The starting design was a 126-residue nanobody modelled against an NlpC/P60 domain-containing protein from Burkholderiales. Residues are numbered sequentially along each chain, not by an antibody scheme.

Target sequence: MNATDANRYIGLPWRSGARGPDAFDCWGLLAWVQVHHFGVALPDLPSFLDDRRDLYQAMVETDRWRVVPTAFHGCGVLLRGGDRPHVGVYLEIDSGGVLHAQEGSGVVWTELRNLKRMGYPRASWYRL

Starting nanobody: QVQLVESGGGLVQAGGSLRLSCAASGNLDDVLAVGWYRQTPGSQRELVATINYFGSNAAGNTNYVDSVKGRFTISGDNAKNTVYLQMSSLKPEDTAVYYCNLLQWDDSKGRWENYWGQGTQVTVSS

Modelled complex:
């Protein structure tokens, strides 16, 4: 997945339970990118699941995800620091960053060096 | 503290052209994307076109929904803080209120925010 692929998602709307192609929630975007750009099928979550526990359970308890010490291109990301846990995909584009669908904002890009300043002081990287 | 003012809407005959303008003012730091959306009564706003600055492309990356590709062109003039939507080969189905949108980091809220103009009506008669 390169910058040309990724830029097509920027600015697409966020909608609870959305799984693409025209709108996403945070899990929906991660699942879509993994399938369409990295060839990895993720478990399908029930519609309207945006609860922190369900997202955390999907990332860590499915045996499909392993925590890794260093981000790599296409890895899953668990972002913590706000009211709710949040997920996205890490891409080694420019200086590296996270592509994610944020409630109220849509699909956005957050550079790795800016994660703490932007409310995500803790990130965990996952291999599928 | 961003303000967006749309202009250039109006009534036009099918096959005609219009140019929409969106003038932005206030704090314009940390803008990720600028775009045009449209809305018909009873529907949600839909994305029409965007410019985003992902991937170190200073000219911006342009994207269009399929229904407007080849007919609409989004462009920017950074010196005037203005984004344009050049619409041509207009169809009655393009009739809608068109909204300018700016996606920007809001330091006070600690998140990306969408800012919207008031909208400008485009009506395409057959």

The nanobody's Leu32 in CDR1 and Phe54 in CDR2 covered a largely hydrophobic patch around the target's Ile10 and Trp109. CDR3 lay against the target's Val108 and Met118, while framework residues reached its Asn7 and Gly11. All structures and binding effects described here were computed, and none has been tested experimentally.

## Design 1: L103M+D107N

In CDR3, Leu103 packed against the target's Val108, and Asp107 formed a salt bridge with the target's Arg117. Predicted binding was stronger with these mutations, and the design became the current lead.

Met103 lightly brushed the target's Gly11, Ser105, Val107 and Val108, while Asn107 only grazed Arg117. In the framework, Leu47 gained packing on the target's Gly11 and Asn63 on its Asn7. Flexible methionine may have let the framework settle closer, although this pair alone could not separate the two mutations.

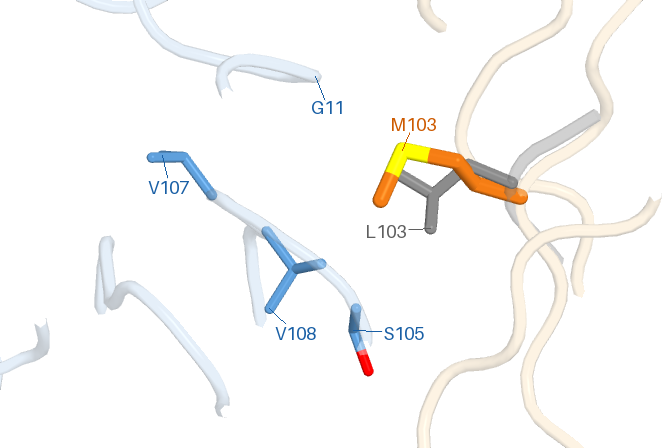
L103M, with the old side chain in gray, the new one in orange and the target's Gly11, Ser105, Val107 and Val108 in blue. Each close-up shows one of several predicted models, with close polar atoms joined by dashes; the description keeps to bonds found in a majority of the models.

## Design 2: T50E+F54L+R111N

CDR2's Thr50 grazed the target's Ile10, and Phe54 packed on its Ala3, Ala6, Asn7, Ile10, Ile93 and Trp109. CDR3's Arg111 hydrogen-bonded to the backbone of the target's Glu103. Predicted affinity fell sharply.

No reliable pose emerged. A smaller side chain on the hydrophobic patch, a charge beside it or the shortened reach at position 111 could each have contributed.

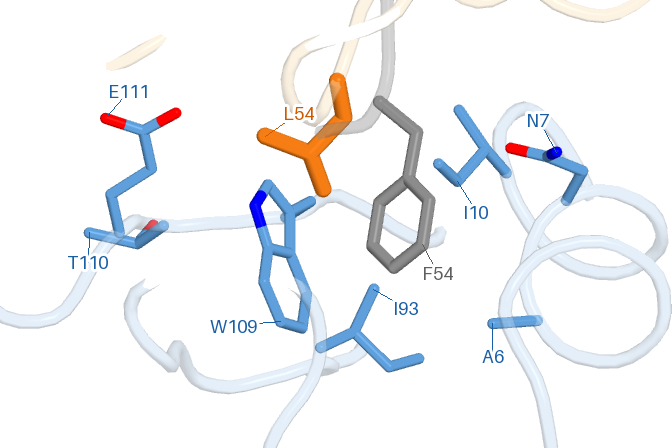
F54L laid onto the earlier pose, with target residues including Ile10, Ile93 and Trp109.

## Design 3: L32I+N52M

The nanobody's Leu32 rested on the target's Ile10 and Val108, and Asn52 in CDR2 also packed on Ile10. The design scored far below the current lead in predicted binding.

Its placement was uncertain. Both replacements were hydrophobic, which suggested that hydrophobicity alone was not enough near the target's Ile10. Isoleucine branches closer to the backbone than leucine, and methionine lacks asparagine's polar amide.

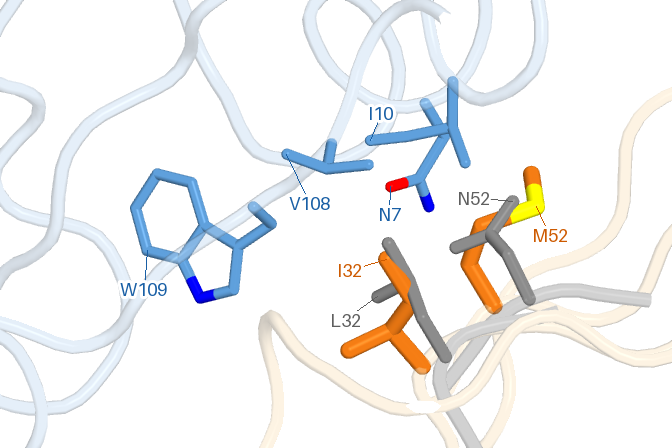
N52M and L32I with the target's Asn7, Ile10, Val108 and Trp109.

## Design 4: M103L

This mutation restored leucine in CDR3, where Met103 lightly touched the target's Gly11, Ser105, Val107 and Val108. The modelled interaction got weaker.

Leu103 packed on the target's Val108 again, and Leu32 gained its Trp109, but Leu47 lost the target's Gly11 and Phe54 lost its Asn7. Because Asn107 stayed in place, this comparison isolated a benefit from methionine, perhaps through the way it seated the surrounding residues.

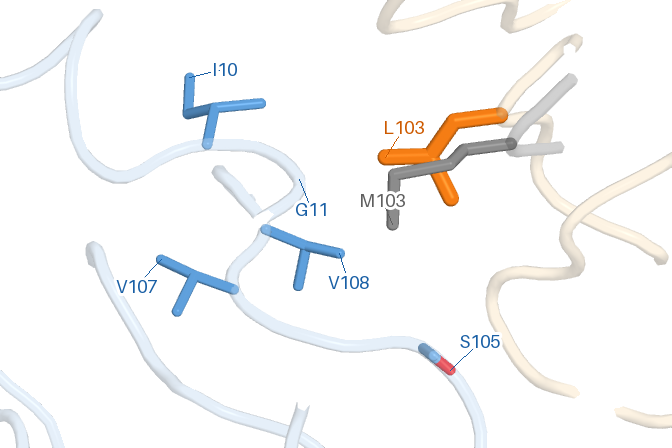
M103L with the target's Ile10, Gly11, Ser105, Val107 and Val108.

## Design 5: D30E+L32P+R111N

In CDR1, Asp30 made a salt bridge with the target's Arg117, and Leu32 packed on its Ile10 and Val108. The nanobody's Arg111 bonded to the target's Glu103 backbone. Together the mutations were predicted to weaken binding greatly.

The complex could not be modelled with confidence. Glutamate kept the charge, but proline may have distorted CDR1, and asparagine may have been too short to replace arginine.

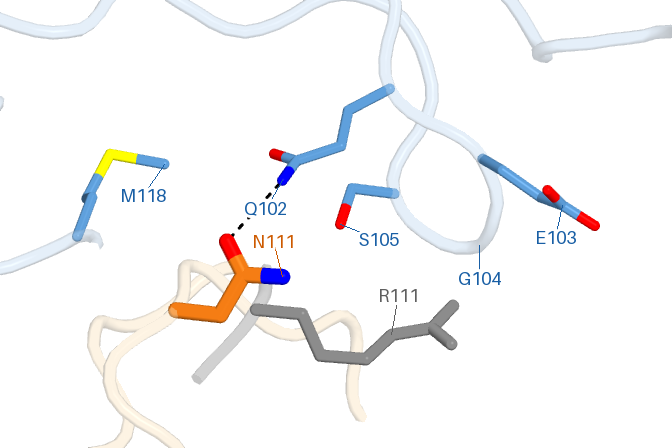
R111N with the target's Gln102, Glu103, Gly104, Ser105 and Met118.

## Design 6: D30N+F54V+G55R

The nanobody's Asp30 paired with the target's Arg117, Phe54 covered the hydrophobic patch, and Gly55 in CDR2 skimmed the target's Asp94, Trp109 and Glu111. Predicted binding was much weaker.

No dependable pose was found. Arginine might have complemented the nearby acidic residues, but it demanded far more room than glycine, while the other mutations removed a charge and an aromatic ring.

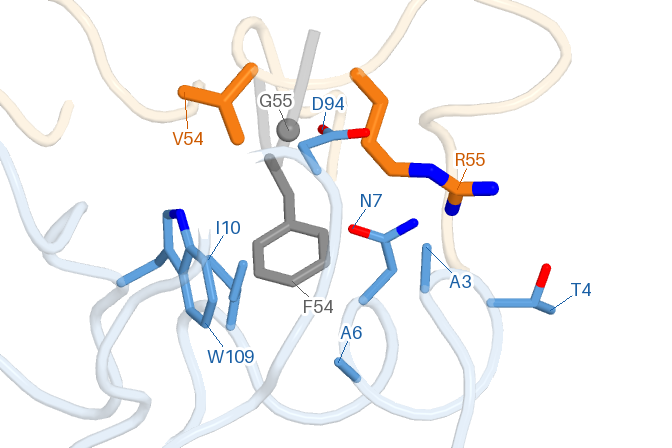
F54V and G55R laid onto the earlier pose, with target residues including Asn7, Ile10, Asp94 and Trp109.

## Design 7: A33H

Ala33 in CDR1 made only slight contact with the target's Ile10. With histidine there, predicted affinity fell steeply.

This single mutation was enough to leave the pose unresolved. The ring probably did not fit among the current lead's neighbouring side chains.

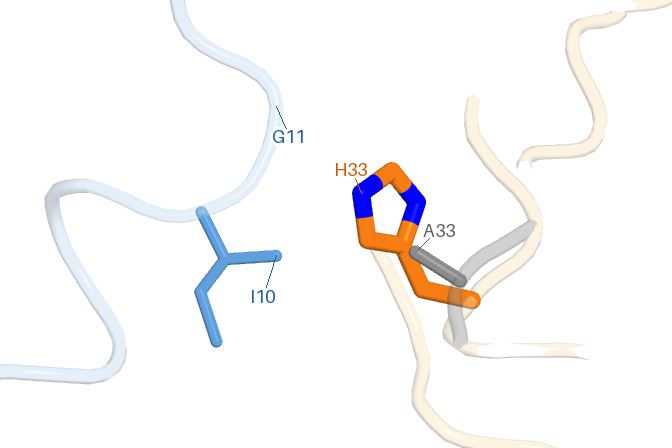
A33H laid onto the earlier pose, beside the target's Ile10 and Gly11.

## Design 8: L32T+N52F+F54V

The nanobody's Leu32, Asn52 and Phe54 all packed on the target's Ile10, with Leu32 also reaching its Val108 and Phe54 spanning the wider patch. The modelled interaction became far weaker.

There was no trustworthy pose to inspect. A ring at position 52 apparently could not make up for smaller side chains at 32 and 54, and may itself have crowded the site.

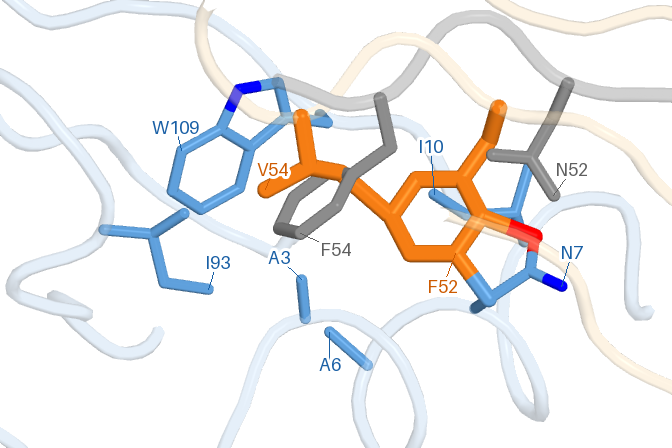
F54V and N52F with target residues including Asn7, Ile10, Ile93 and Trp109.

## Design 9: G55H+N114Q

The nanobody's Gly55 lay just within reach of the target's Asp94, Trp109 and Glu111, and CDR3's Asn114 hydrogen-bonded to the target's Ser105 backbone. This pair scored well below the current lead in predicted binding.

The binding orientation was left in doubt. Histidine may have strained a loop that needed glycine, or the longer glutamine may have misplaced the amide.

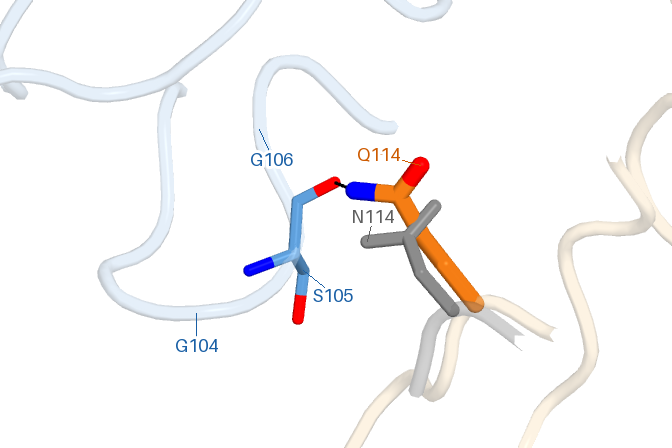
N114Q beside the target's Gly104, Ser105 and Gly106.

## Design 10: D30T+N114Y

The nanobody's Asp30 held the salt bridge to the target's Arg117, and Asn114 the hydrogen bond to its Ser105 backbone. Replacing both was predicted to weaken binding severely.

No convincing complex formed in the model. Threonine could not supply the charge, and tyrosine may have been too bulky for a close backbone contact.

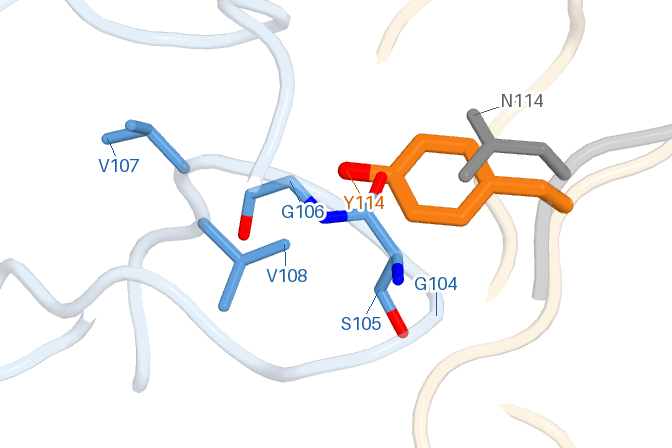
N114Y laid onto the earlier pose, with the target's stretch from Gly104 to Val108.

## Design 11: E113D

Glu113 in CDR3 only brushed the target's Ser105. Predicted binding was weaker with the shorter aspartate.

Asp113 made no consistent contact with the target. The framework's Lys69 also moved out of range of the target's Arg8, which should have eased a repulsion, so the contacts did not readily explain the decline.

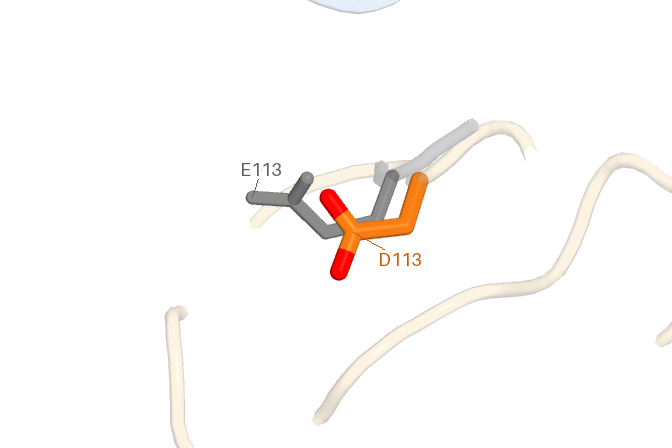
E113D, with no target residue close enough to be drawn.

## Design 12: F54T+W105I

The nanobody's Phe54 covered the patch around the target's Ile10 and Trp109, while Trp105 in CDR3 packed on the target's Met118. Predicted affinity dropped a long way.

The model gave no firm placement. Two broad aromatic surfaces had been traded for smaller branched side chains, probably removing too much packing at once.

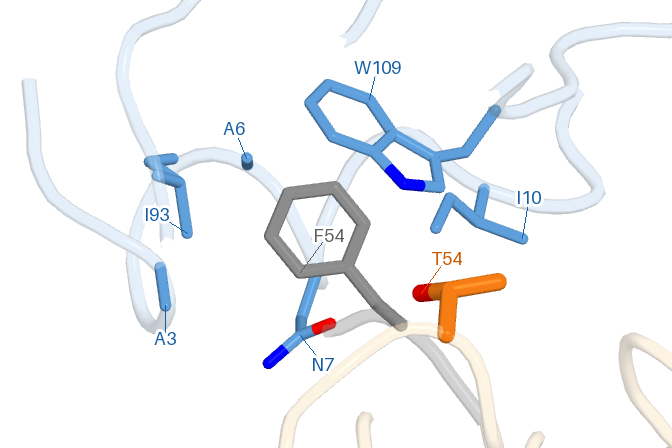
F54T laid onto the earlier pose, with target residues including Ile10, Ile93 and Trp109.

## Design 13: S56G+N107D+E113Q

In CDR2, the backbone of Ser56 hydrogen-bonded to the target's Asp94. In CDR3, Asn107 and Glu113 grazed the target's Arg117 and Ser105, respectively. The modelled interaction got much weaker.

The pose was again unreliable. Glycine could in principle keep a backbone bond but may have loosened CDR2, and restoring the aspartate at 107 did not rescue the combination.

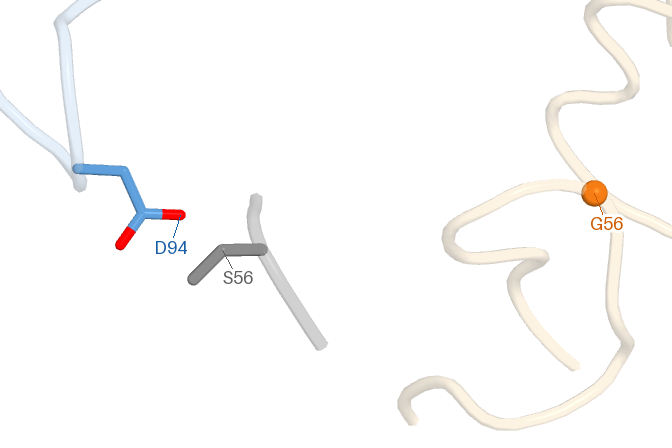
S56G laid onto the earlier pose, beside the target's Asp94.

## Design 14: A33H+N52R+W112H

The nanobody's Ala33 grazed the target's Ile10, and Asn52 packed on it. CDR3's Trp112 packed on the target's Val108 and Met118, hydrogen-bonded to its Thr110, and made backbone hydrogen bonds with its Gln102 and Ser105. Predicted affinity rose sharply, making this design the current lead.

The pose shifted. His33 and Arg52 both packed on the target's Ile10, and Arg52 added a hydrogen bond to its Asn7 and a salt bridge to its Asp94. His112 bonded to the target's Gln102 and packed on its Ser105.

Elsewhere, Tyr53 bonded to the target's Glu111, the Gly60 backbone bonded to its Asn7, and Met103 packed on its Ser105. Leu32 left the target's Ile10 and Val108, and Phe54 lost steady contact altogether.

Arginine plausibly suited this spot because its long stem could lie on a hydrophobic residue while its charged tip reached polar partners. No mutation could take sole credit, however. A33H had been strongly unfavorable alone, so the shifted pose may have made room for it.

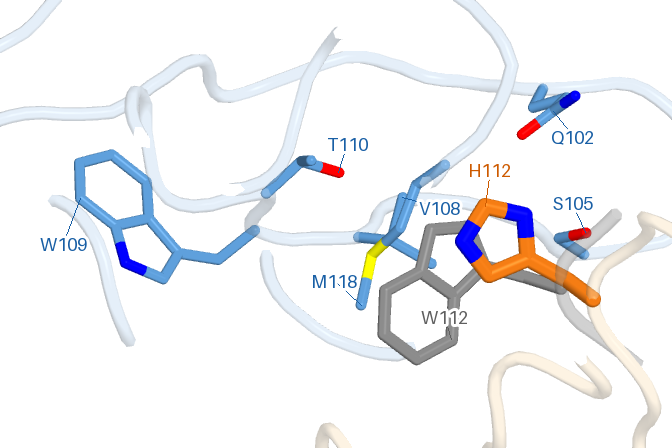
W112H with target residues including Gln102, Ser105, Val108, Thr110 and Met118.

## Design 15: R52W+N107W

The nanobody's Arg52 linked the target's Asn7, Ile10 and Asp94, whereas Asn107 had only a glancing contact with its Arg117. Predicted binding was far weaker with the two tryptophans.

No pose could be assigned confidently. Losing the salt bridge to the target's Asp94 was a likely cause, though either bulky ring could also have clashed.

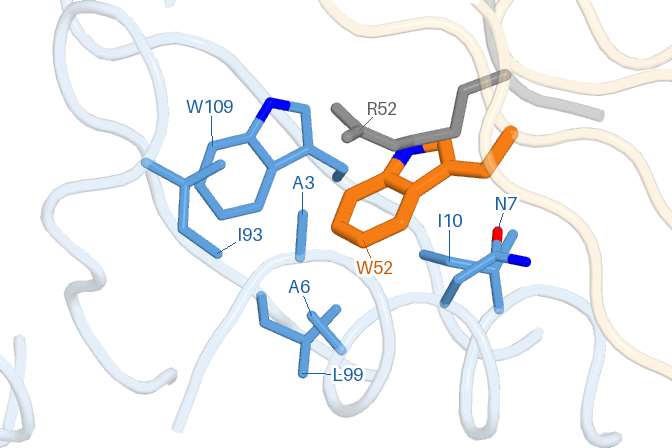
R52W with target residues including Asn7, Ile10, Ile93 and Trp109.

## Design 16: F54S

In the current lead, CDR2's Phe54 had no lasting contact with the target. Serine there was predicted to strengthen binding, and this design took over as the current lead.

Ser54 hydrogen-bonded to the target's Asp94, and the Gly55 backbone bonded to its Glu111. The Tyr53 and Gly60 hydrogen bonds were lost, as was His112's packing on the target's Ser105. Every earlier design that shrank Phe54 had fared badly, but each carried other mutations and started from the pose in which the ring packed. With the ring idle, a small hydroxyl probably suited the acidic neighbourhood better.

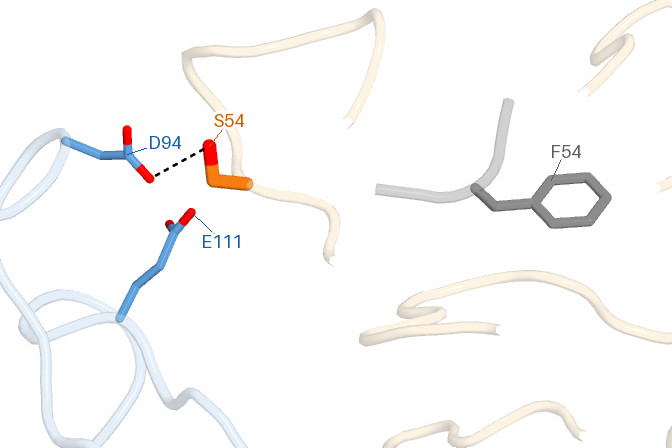
F54S, with the old binder laid onto the new pose, beside the target's Asp94 and Glu111.

## Design 17: S56M+N114S

The nanobody's Ser56 now only grazed the target's Asp94, and Asn114 lightly touched its Gly104 and Ser105. The design scored below the current lead in predicted binding.

Met56 packed on the target's Ala3, Ala6, Ile93 and Trp109, while Ser114 just brushed its Gly104. Leu32 regained the target's Val108, and Asn57 engaged its Asp94. However, Arg52 and Ser54 both lost their bonds to Asp94, and Leu47 left the target's Gly11. The added packing apparently did not repay those losses.

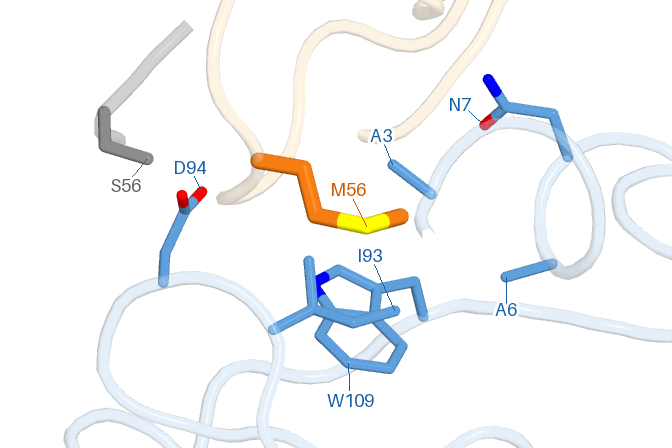
S56M, with the old binder laid onto the new pose, among target residues including Ala3, Ile93, Asp94 and Trp109.

## Overall lead and target preferences

Design 16 was the best overall, carrying A33H+N52R+F54S+L103M+D107N+W112H. Its predicted binding was far stronger than the starting design's, and its interface was modelled with confidence.

Final nanobody: QVQLVESGGGLVQAGGSLRLSCAASGNLDDVLHVGWYRQTPGSQRELVATIRYSGSNAAGNTNYVDSVKGRFTISGDNAKNTVYLQMSSLKPEDTAVYYCNLMQWDNSKGRHENYWGQGTQVTVSS

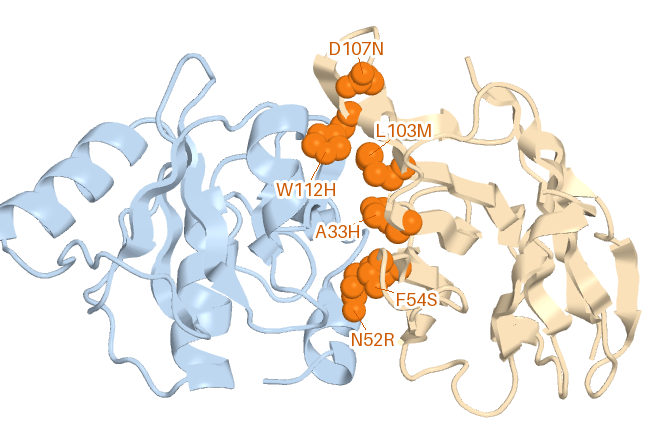
The final complex, with the target in pale blue, the binder in pale orange and side chains that differ from the start as orange spheres.

The predictions favored a CDR2 that addressed the target's acidic loop residue Asp94 through arginine at 52 and serine at 54, with the Gly55 backbone bonding to the target's Glu111. Arg52 also reached the target's Asn7 and Trp109, and covered its Ile10 together with His33.

In CDR3, they favored flexible methionine at 103 against the target's Ser105 and Val108, alongside a polar His112 bonded to its Gln102. The target's helical Arg117 and Met118 were met by an acid at binder position 30 and hydrophobic side chains at 32 and 105. In the framework, Tyr37 and Leu47 held the target's Gly11, while Asn61 and Asn63 packed on its Asn7.

The predictions disfavored leucine at binder position 103, aspartate at 113, and histidine at 33 without its accompanying mutations. Combinations that put hydrophobic residues at 52, enlarged Gly55, replaced Asp30 or gave up the bonds of Arg52 and Ser54 to the target's Asp94 also had weaker predicted binding, although the individual causes were not isolated.